The target was an arthropod calponin-homology (CH) domain-containing protein.

Target sequence: MAHYGIQAAVTAKTLSKRSPQVEKAVVDWVYETIGEPVPEGSFEDVLRDGVALCKLINKLKPGAVDKIATGGSGYVLMENINKFIKAAQDYGVAHDQLFRTVDLYEKKNIPEVTGGIIAVARIVSGKADYTGPQLDKWVFANN

Starting minibinder: NKLKKKVKKHLKNIEKAEKLYNKHAKENVEEILEIIEELDKSDDDDEKEELKEALAKRIPAIGLDATSFPKEVKEEVEKIIKLVEDWLKENFQ

In silico complex, binder last:
């Protein structure tokens, strides 16, 4: 499928759920909301330690995560991810819209991670008193 | 294969106990069953050690995920975790 004339085969191949455009929009929104520059790296690398995600949910609901570990063992980083998942659920994201710890930490299902963060952004978009950054609207139409 | 059969029993309990499907519990247990199945098929000692290590590495993540599950599902996952941990102690040393 190196040649342009076979669009139907390329379309069938894109049944993969990852979209670099969606991932960039989501990462940009996360880091803009927490007030930090986007680090270099892939979607999963810049989110893997769970710190930005915990900061995100704390920005949206102060005190949602009481302690964010900024280093340590793999278990400690997985705890950050778990704290985000639980806080997002408390924020109103349905359990089945969220992801497993390994979906992010071991890269088992990055589209699920993207979808969980989008679900948080969608709740935020419905809040009349929210004045922070919004995830671009086109992302919601595709997710 | 005793481990595989015991884990499958608890997976069926998860599937039967939930009025609401718990997707993440099912996925977590199915993925460790895949590792266990590969262990059962393997005749290569180096491959077996890699698979045991992979199984051991999954347990903490499965445990963390379970803290957000309904109590009945969490209890079944915790039983599976104990089965795997006990098996690893007997077979990893």

All structures and binding effects described here are model predictions, and none was measured in an experiment.

The first mutant carried R58->Y and P60->F, and its predicted affinity worsened. Both sites lay in the binder's third helix. Y58 removed a positive charge near the target's R100 and K108, and rested against V102 and K108. F60 extended the proline's contact with target Y75 to M78 and E79, while binder L64 lost touch with Y75. The new contacts looked reasonable and did not explain the decline. The starting design remained the template.

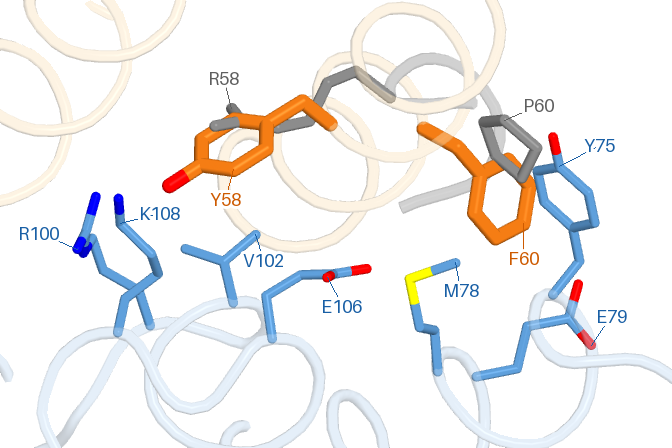
R58->Y and P60->F near target Y75, M78, E79, V102 and K108, with old side chains in gray, new ones in orange and target residues in blue. In every panel, a dashed line is a polar contact in that particular model; the text counts only contacts that most of the models share.

H24->F with S68->E rendered the binder far less potent in the prediction, and no reliable bound structure emerged. H24, in the second helix, had nestled among the target's H95, L98, F99 and R100, hydrogen bonding to H95 and the L98 backbone. Phenylalanine cannot make those bonds, a plausible cost. S68 had only grazed target K86, Q89 and H95, but a share of the blame for E68 could not be excluded.

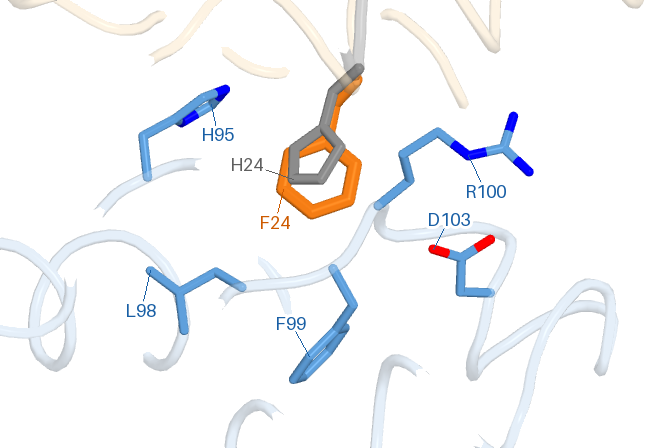
H24->F laid onto the template's pose, near target H95, L98, F99 and R100.

Modeled next were L64->A and D65->S, which appeared to impair binding severely and left the binder's placement uncertain. In the third helix, L64 had lain against the target's Y75, M78, E79 and N82, while D65 had hydrogen bonded to both the side chain and backbone of target T101. Shortening both probably gave up nonpolar surface and a polar anchor at once.

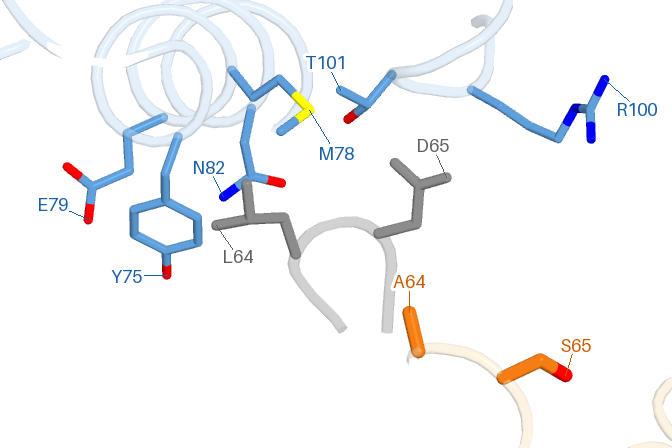
L64->A and D65->S laid onto the template's pose, near target Y75, M78, E79, N82, R100 and T101.

The binder bearing H24->W and S42->A was predicted to engage the target far less tightly than the template, again without a dependable docking arrangement. S42 sat in a loop with no lasting target contact, so suspicion fell on position 24. Tryptophan is much bulkier than histidine and may have been unable to reproduce its hydrogen bonds to target H95 and L98.

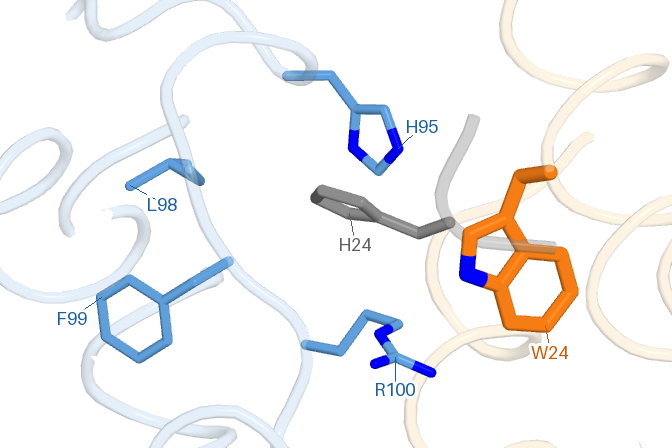
H24->W laid onto the template's pose, near target H95, L98, F99 and R100.

As a result of E27->L and T67->V, predicted affinity fell. L27, in the second helix, still touched the target's R100 but lacked the glutamate's salt bridge to it. In the third helix, valine replaced the threonine hydroxyl with a methyl group, and the hydrogen bond to target N82 disappeared with no steady contact in its place. Either loss could have mattered.

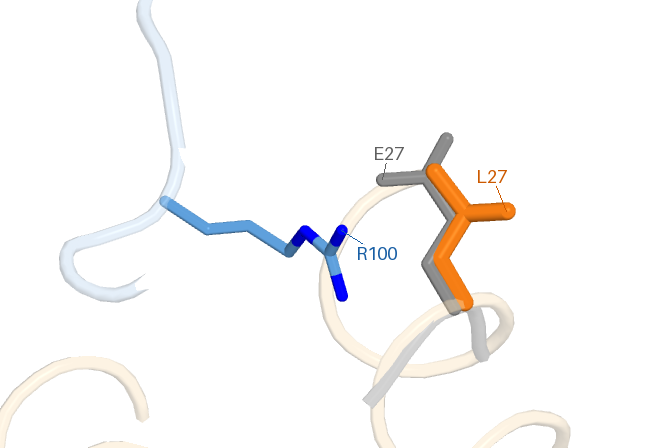
E27->L beside target R100.

The next mutant combined K23->Y and D65->N. Its predicted affinity worsened greatly, and the model could not settle on a complex. K23, in the second helix, had formed a salt bridge with the target's E112, which tyrosine cannot do. Asparagine kept the size of D65 but dropped its charge and turned an acceptor oxygen into a donor group, possibly upsetting the bonds to target T101.

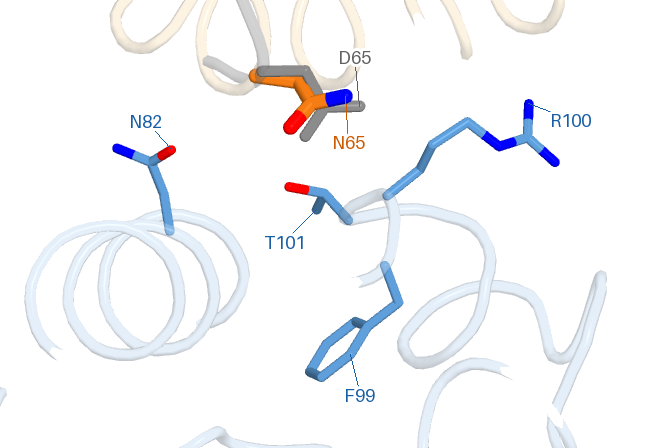
D65->N laid onto the template's pose, near target N82, F99, R100 and T101.

L64->M with F69->P made the binder a much weaker predicted partner, with no trustworthy binding mode. Methionine is nonpolar but longer and more flexible than leucine, and may have fitted less well by the target's M78 and N82. Proline removed the loop ring that had leaned on target H95 and also restricted the backbone. The two effects could not be separated.

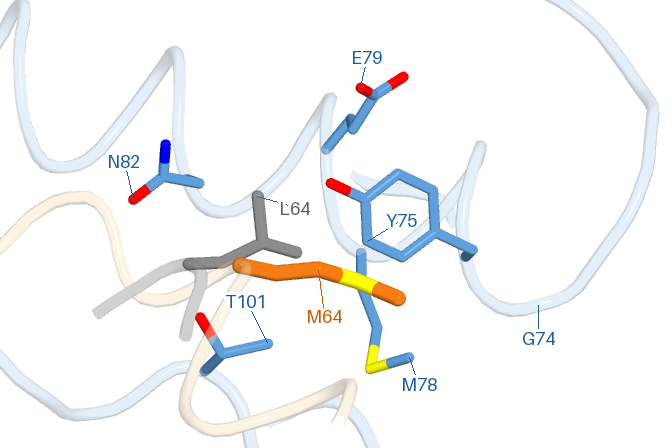
L64->M laid onto the template's pose, near target Y75, M78, E79, N82 and T101.

When R58->Y and T67->S were modeled together, they appeared to impair binding. Y58 hydrogen bonded to the target's K108 and lay against it, but gave up the arginine's contact with V102. S67 kept a hydroxyl, which bonded to target K86 instead of N82. These exchanges offered no clear reason for the drop.

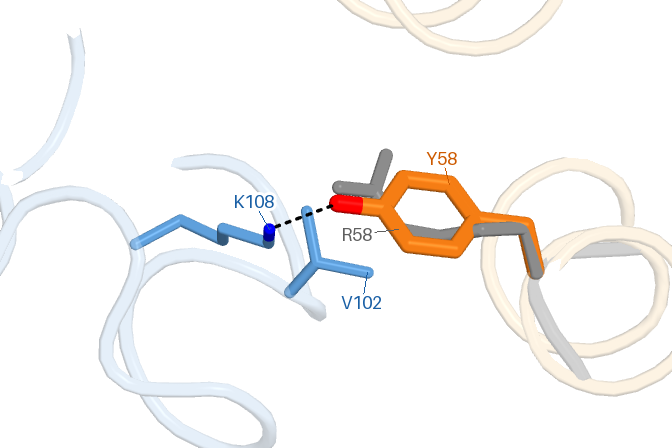
R58->Y near target V102 and K108, with the old binder laid onto the new pose.

With R58->K, P60->V and D65->M, the binder was expected to hold the target far less tightly than the template, and its position could not be modeled with confidence. Lysine preserved the charge at 58, and valine kept position 60 small and nonpolar near target Y75. Methionine could not replace the aspartate's hydrogen bonds to target T101, making D65->M the likeliest cause, though it was not tested alone.

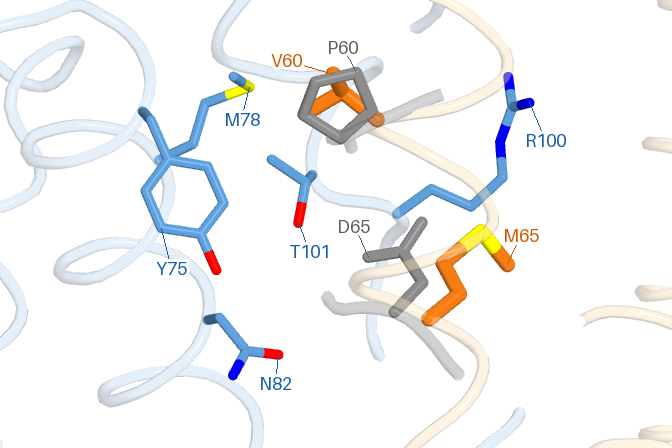
D65->M and P60->V laid onto the template's pose, near target Y75, M78, R100 and T101.

E27->K, K57->I and P60->F together brought a gain in predicted affinity. In the third helix, I57 reached the target's M78, where lysine had made no steady contact, and F60 again spread across Y75, M78 and E79. Since F60 had also appeared in a weaker mutant, it may have needed a nonpolar neighbor, or R58 left intact, to pay off. K27 still touched target R100 but traded a salt bridge for a nearby like charge, so that bridge was evidently dispensable here. Binder K23 also switched from target E112 to the backbone of D96. This mutant became the template.

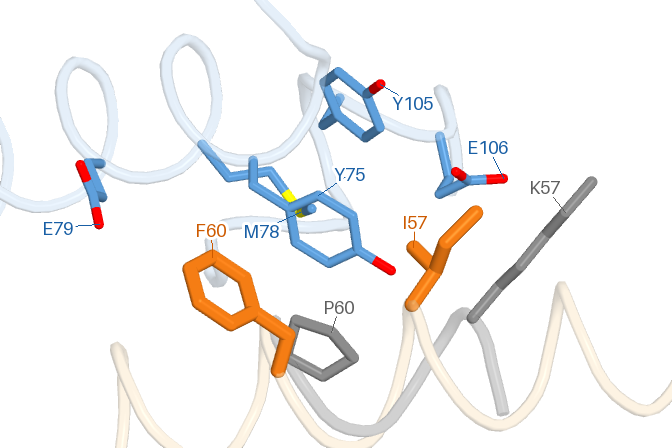
P60->F and K57->I near target Y75, M78 and E79.

For E31->D with A56->E, computed affinity worsened. D31, in the second helix, kept the salt bridge to the target's R100, and position 56 in the third helix only brushed Y75 before and after. The shorter aspartate may have strained the bridge or suited the helix less well, but the contacts showed no clear cause. The template was kept.

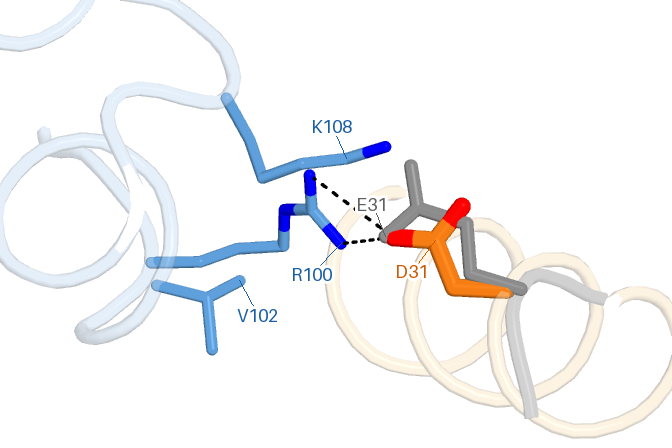
E31->D near target R100, V102 and K108.

K19->G with A56->E rendered the binder more potent in the prediction. Loop position 19 had no steady target contact as either residue, and E56 again just grazed target Y75. The gains came elsewhere: binder L20 met target D96, binder Y21 met H95, and the backbone of binder L64 hydrogen bonded to N82. Glycine's backbone freedom may have let the loop settle closer. Both mutations were carried forward, and E56 had now appeared in both a weaker and a stronger mutant.

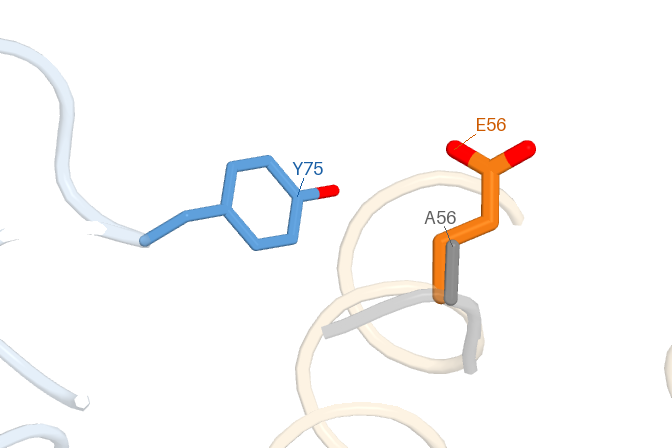
A56->E beside target Y75.

The model was next given K8->E and Y21->N, which appeared to enhance binding. Position 8, in the first helix, stayed clear of the interface. N21 kept the loop's contact with the target's H95, so an aromatic ring was not required there, while binder L20 parted from target D96. The contacts did not account for the gain, which might have come from loop shape or overall charge. This mutant became the template.

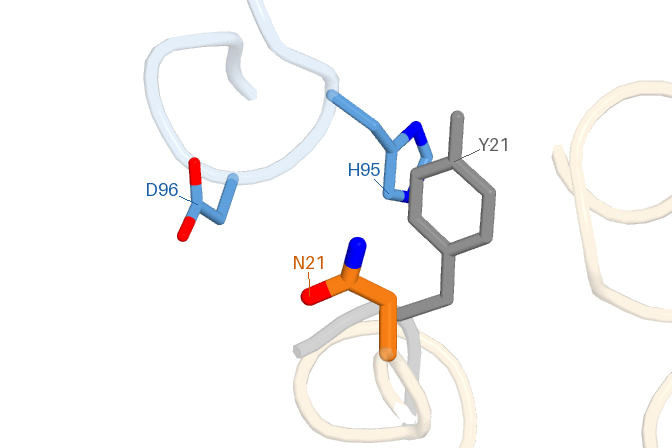
Y21->N near target H95 and D96, with the old binder laid onto the new pose.

The binder bearing E37->S and T67->D was predicted to engage the target about as tightly as the template. Position 37, in the second helix, made no lasting contact either way. T67 was by now hydrogen bonded to the target's K86, and aspartate replaced that bond with a salt bridge. Exposed charge pairs often gain little because both partners must shed water, which may explain the tie. Neither mutation was kept.

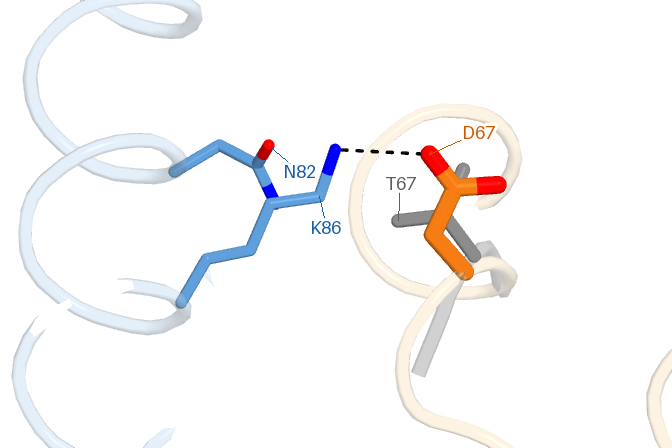
T67->D near target N82 and K86.

As a result of H24->W and K27->E, some predicted affinity was lost. This time tryptophan was accommodated among the target's H95, L98, F99 and R100, but the histidine's hydrogen bond to the L98 backbone was gone, and binder F69 lost contact with H95. E27 hardly reached target R100 and did not recover its original salt bridge. The result fitted the earlier hints that ring bulk at 24 was a poor substitute for hydrogen bonding.

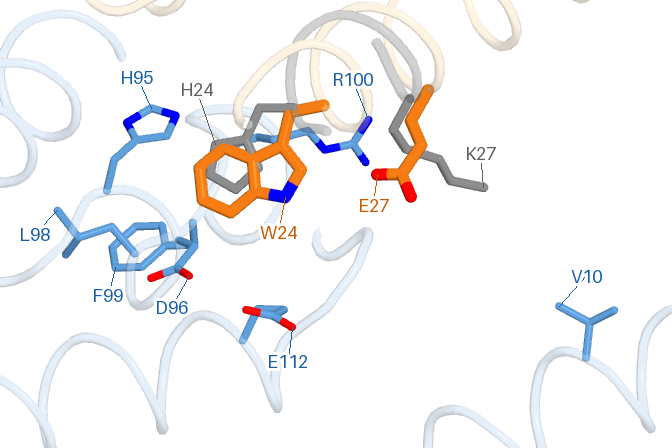
H24->W and K27->E near target H95, L98, F99 and R100.

Another mutant carried E31->D, E34->K and R58->Y, and its predicted affinity was roughly maintained. D31 formed salt bridges with the target's R100 and K108, while position 34 in the same helix stayed off the target. Y58 shed the charge repulsion and lay against target V102 and E106. Although this looked like a better charge match, it brought no net benefit, and the template stayed.

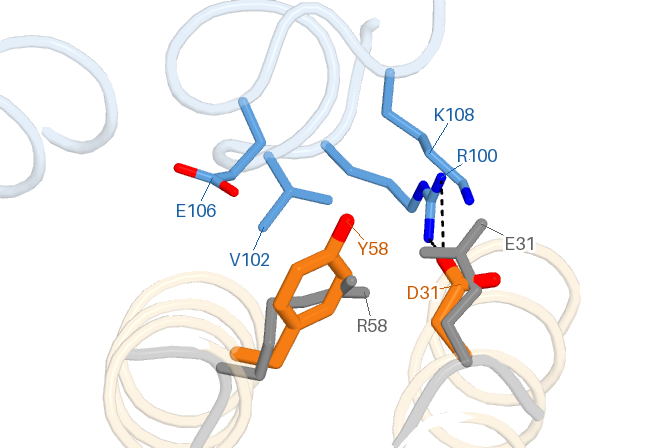
R58->Y and E31->D near target R100, V102, E106 and K108.

E34->W with L64->T left the binder far less potent in the model. W34 made no steady target contact. T64 retained the backbone hydrogen bond and contact with the target's N82 but no longer reached M78 or E79, and binder A61 came away from target T101. Threonine is shorter, more polar and less suited to a helix than leucine, so position 64 was the probable source of the loss.

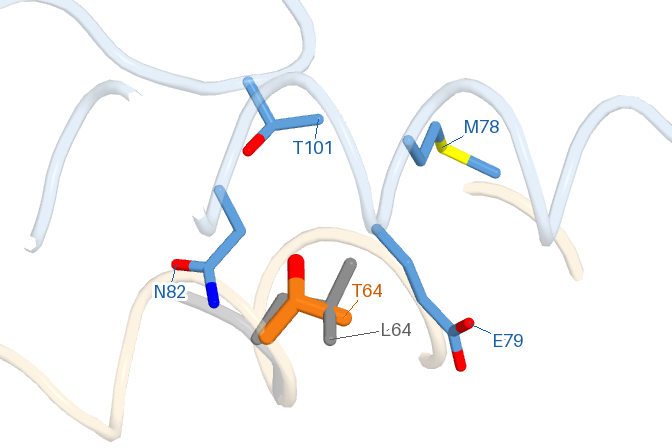
L64->T near target M78, E79, N82 and T101.

The best design was the template established by K8->E and Y21->N, which also carried K19->G, E27->K, A56->E, K57->I and P60->F. It was predicted to bind far better than the starting design, with a confidently modeled interface.

Final sequence: NKLKKKVEKHLKNIEKAEGLNNKHAKKNVEEILEIIEELDKSDDDDEKEELKEALEIRIFAIGLDATSFPKEVKEEVEKIIKLVEDWLKENFQ

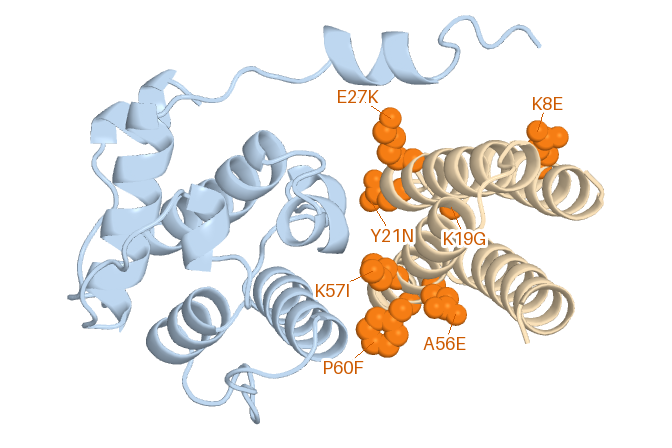
The final complex, with the target in pale blue, the binder in pale orange and side chains that differ from the start as orange spheres.

Although no mutation was tested alone, the predictions favored a nonpolar group of binder residues, I57, F60 and L64, over the target's Y75, M78 and E79. They also favored polar anchors along the target's L98 to T101 loop: H24 bonding to the L98 backbone, N28 and E31 to R100, and D65 to T101. Every mutant that replaced H24, L64 or D65 fared worse, so larger aromatics at 24, shorter or more flexible side chains at 64 and loss of the carboxylate at 65 looked best avoided.

Around this core, the predictions favored keeping binder F69 beside target H95 and a polar residue, threonine or aspartate, at 67 facing target K86. The best design had glycine at 19 and asparagine at 21 in the binder's loop, and it tolerated K27 and R58 near the target's positive charges. Mutants that added salt bridges or removed the repulsion at 58 brought no predicted gain.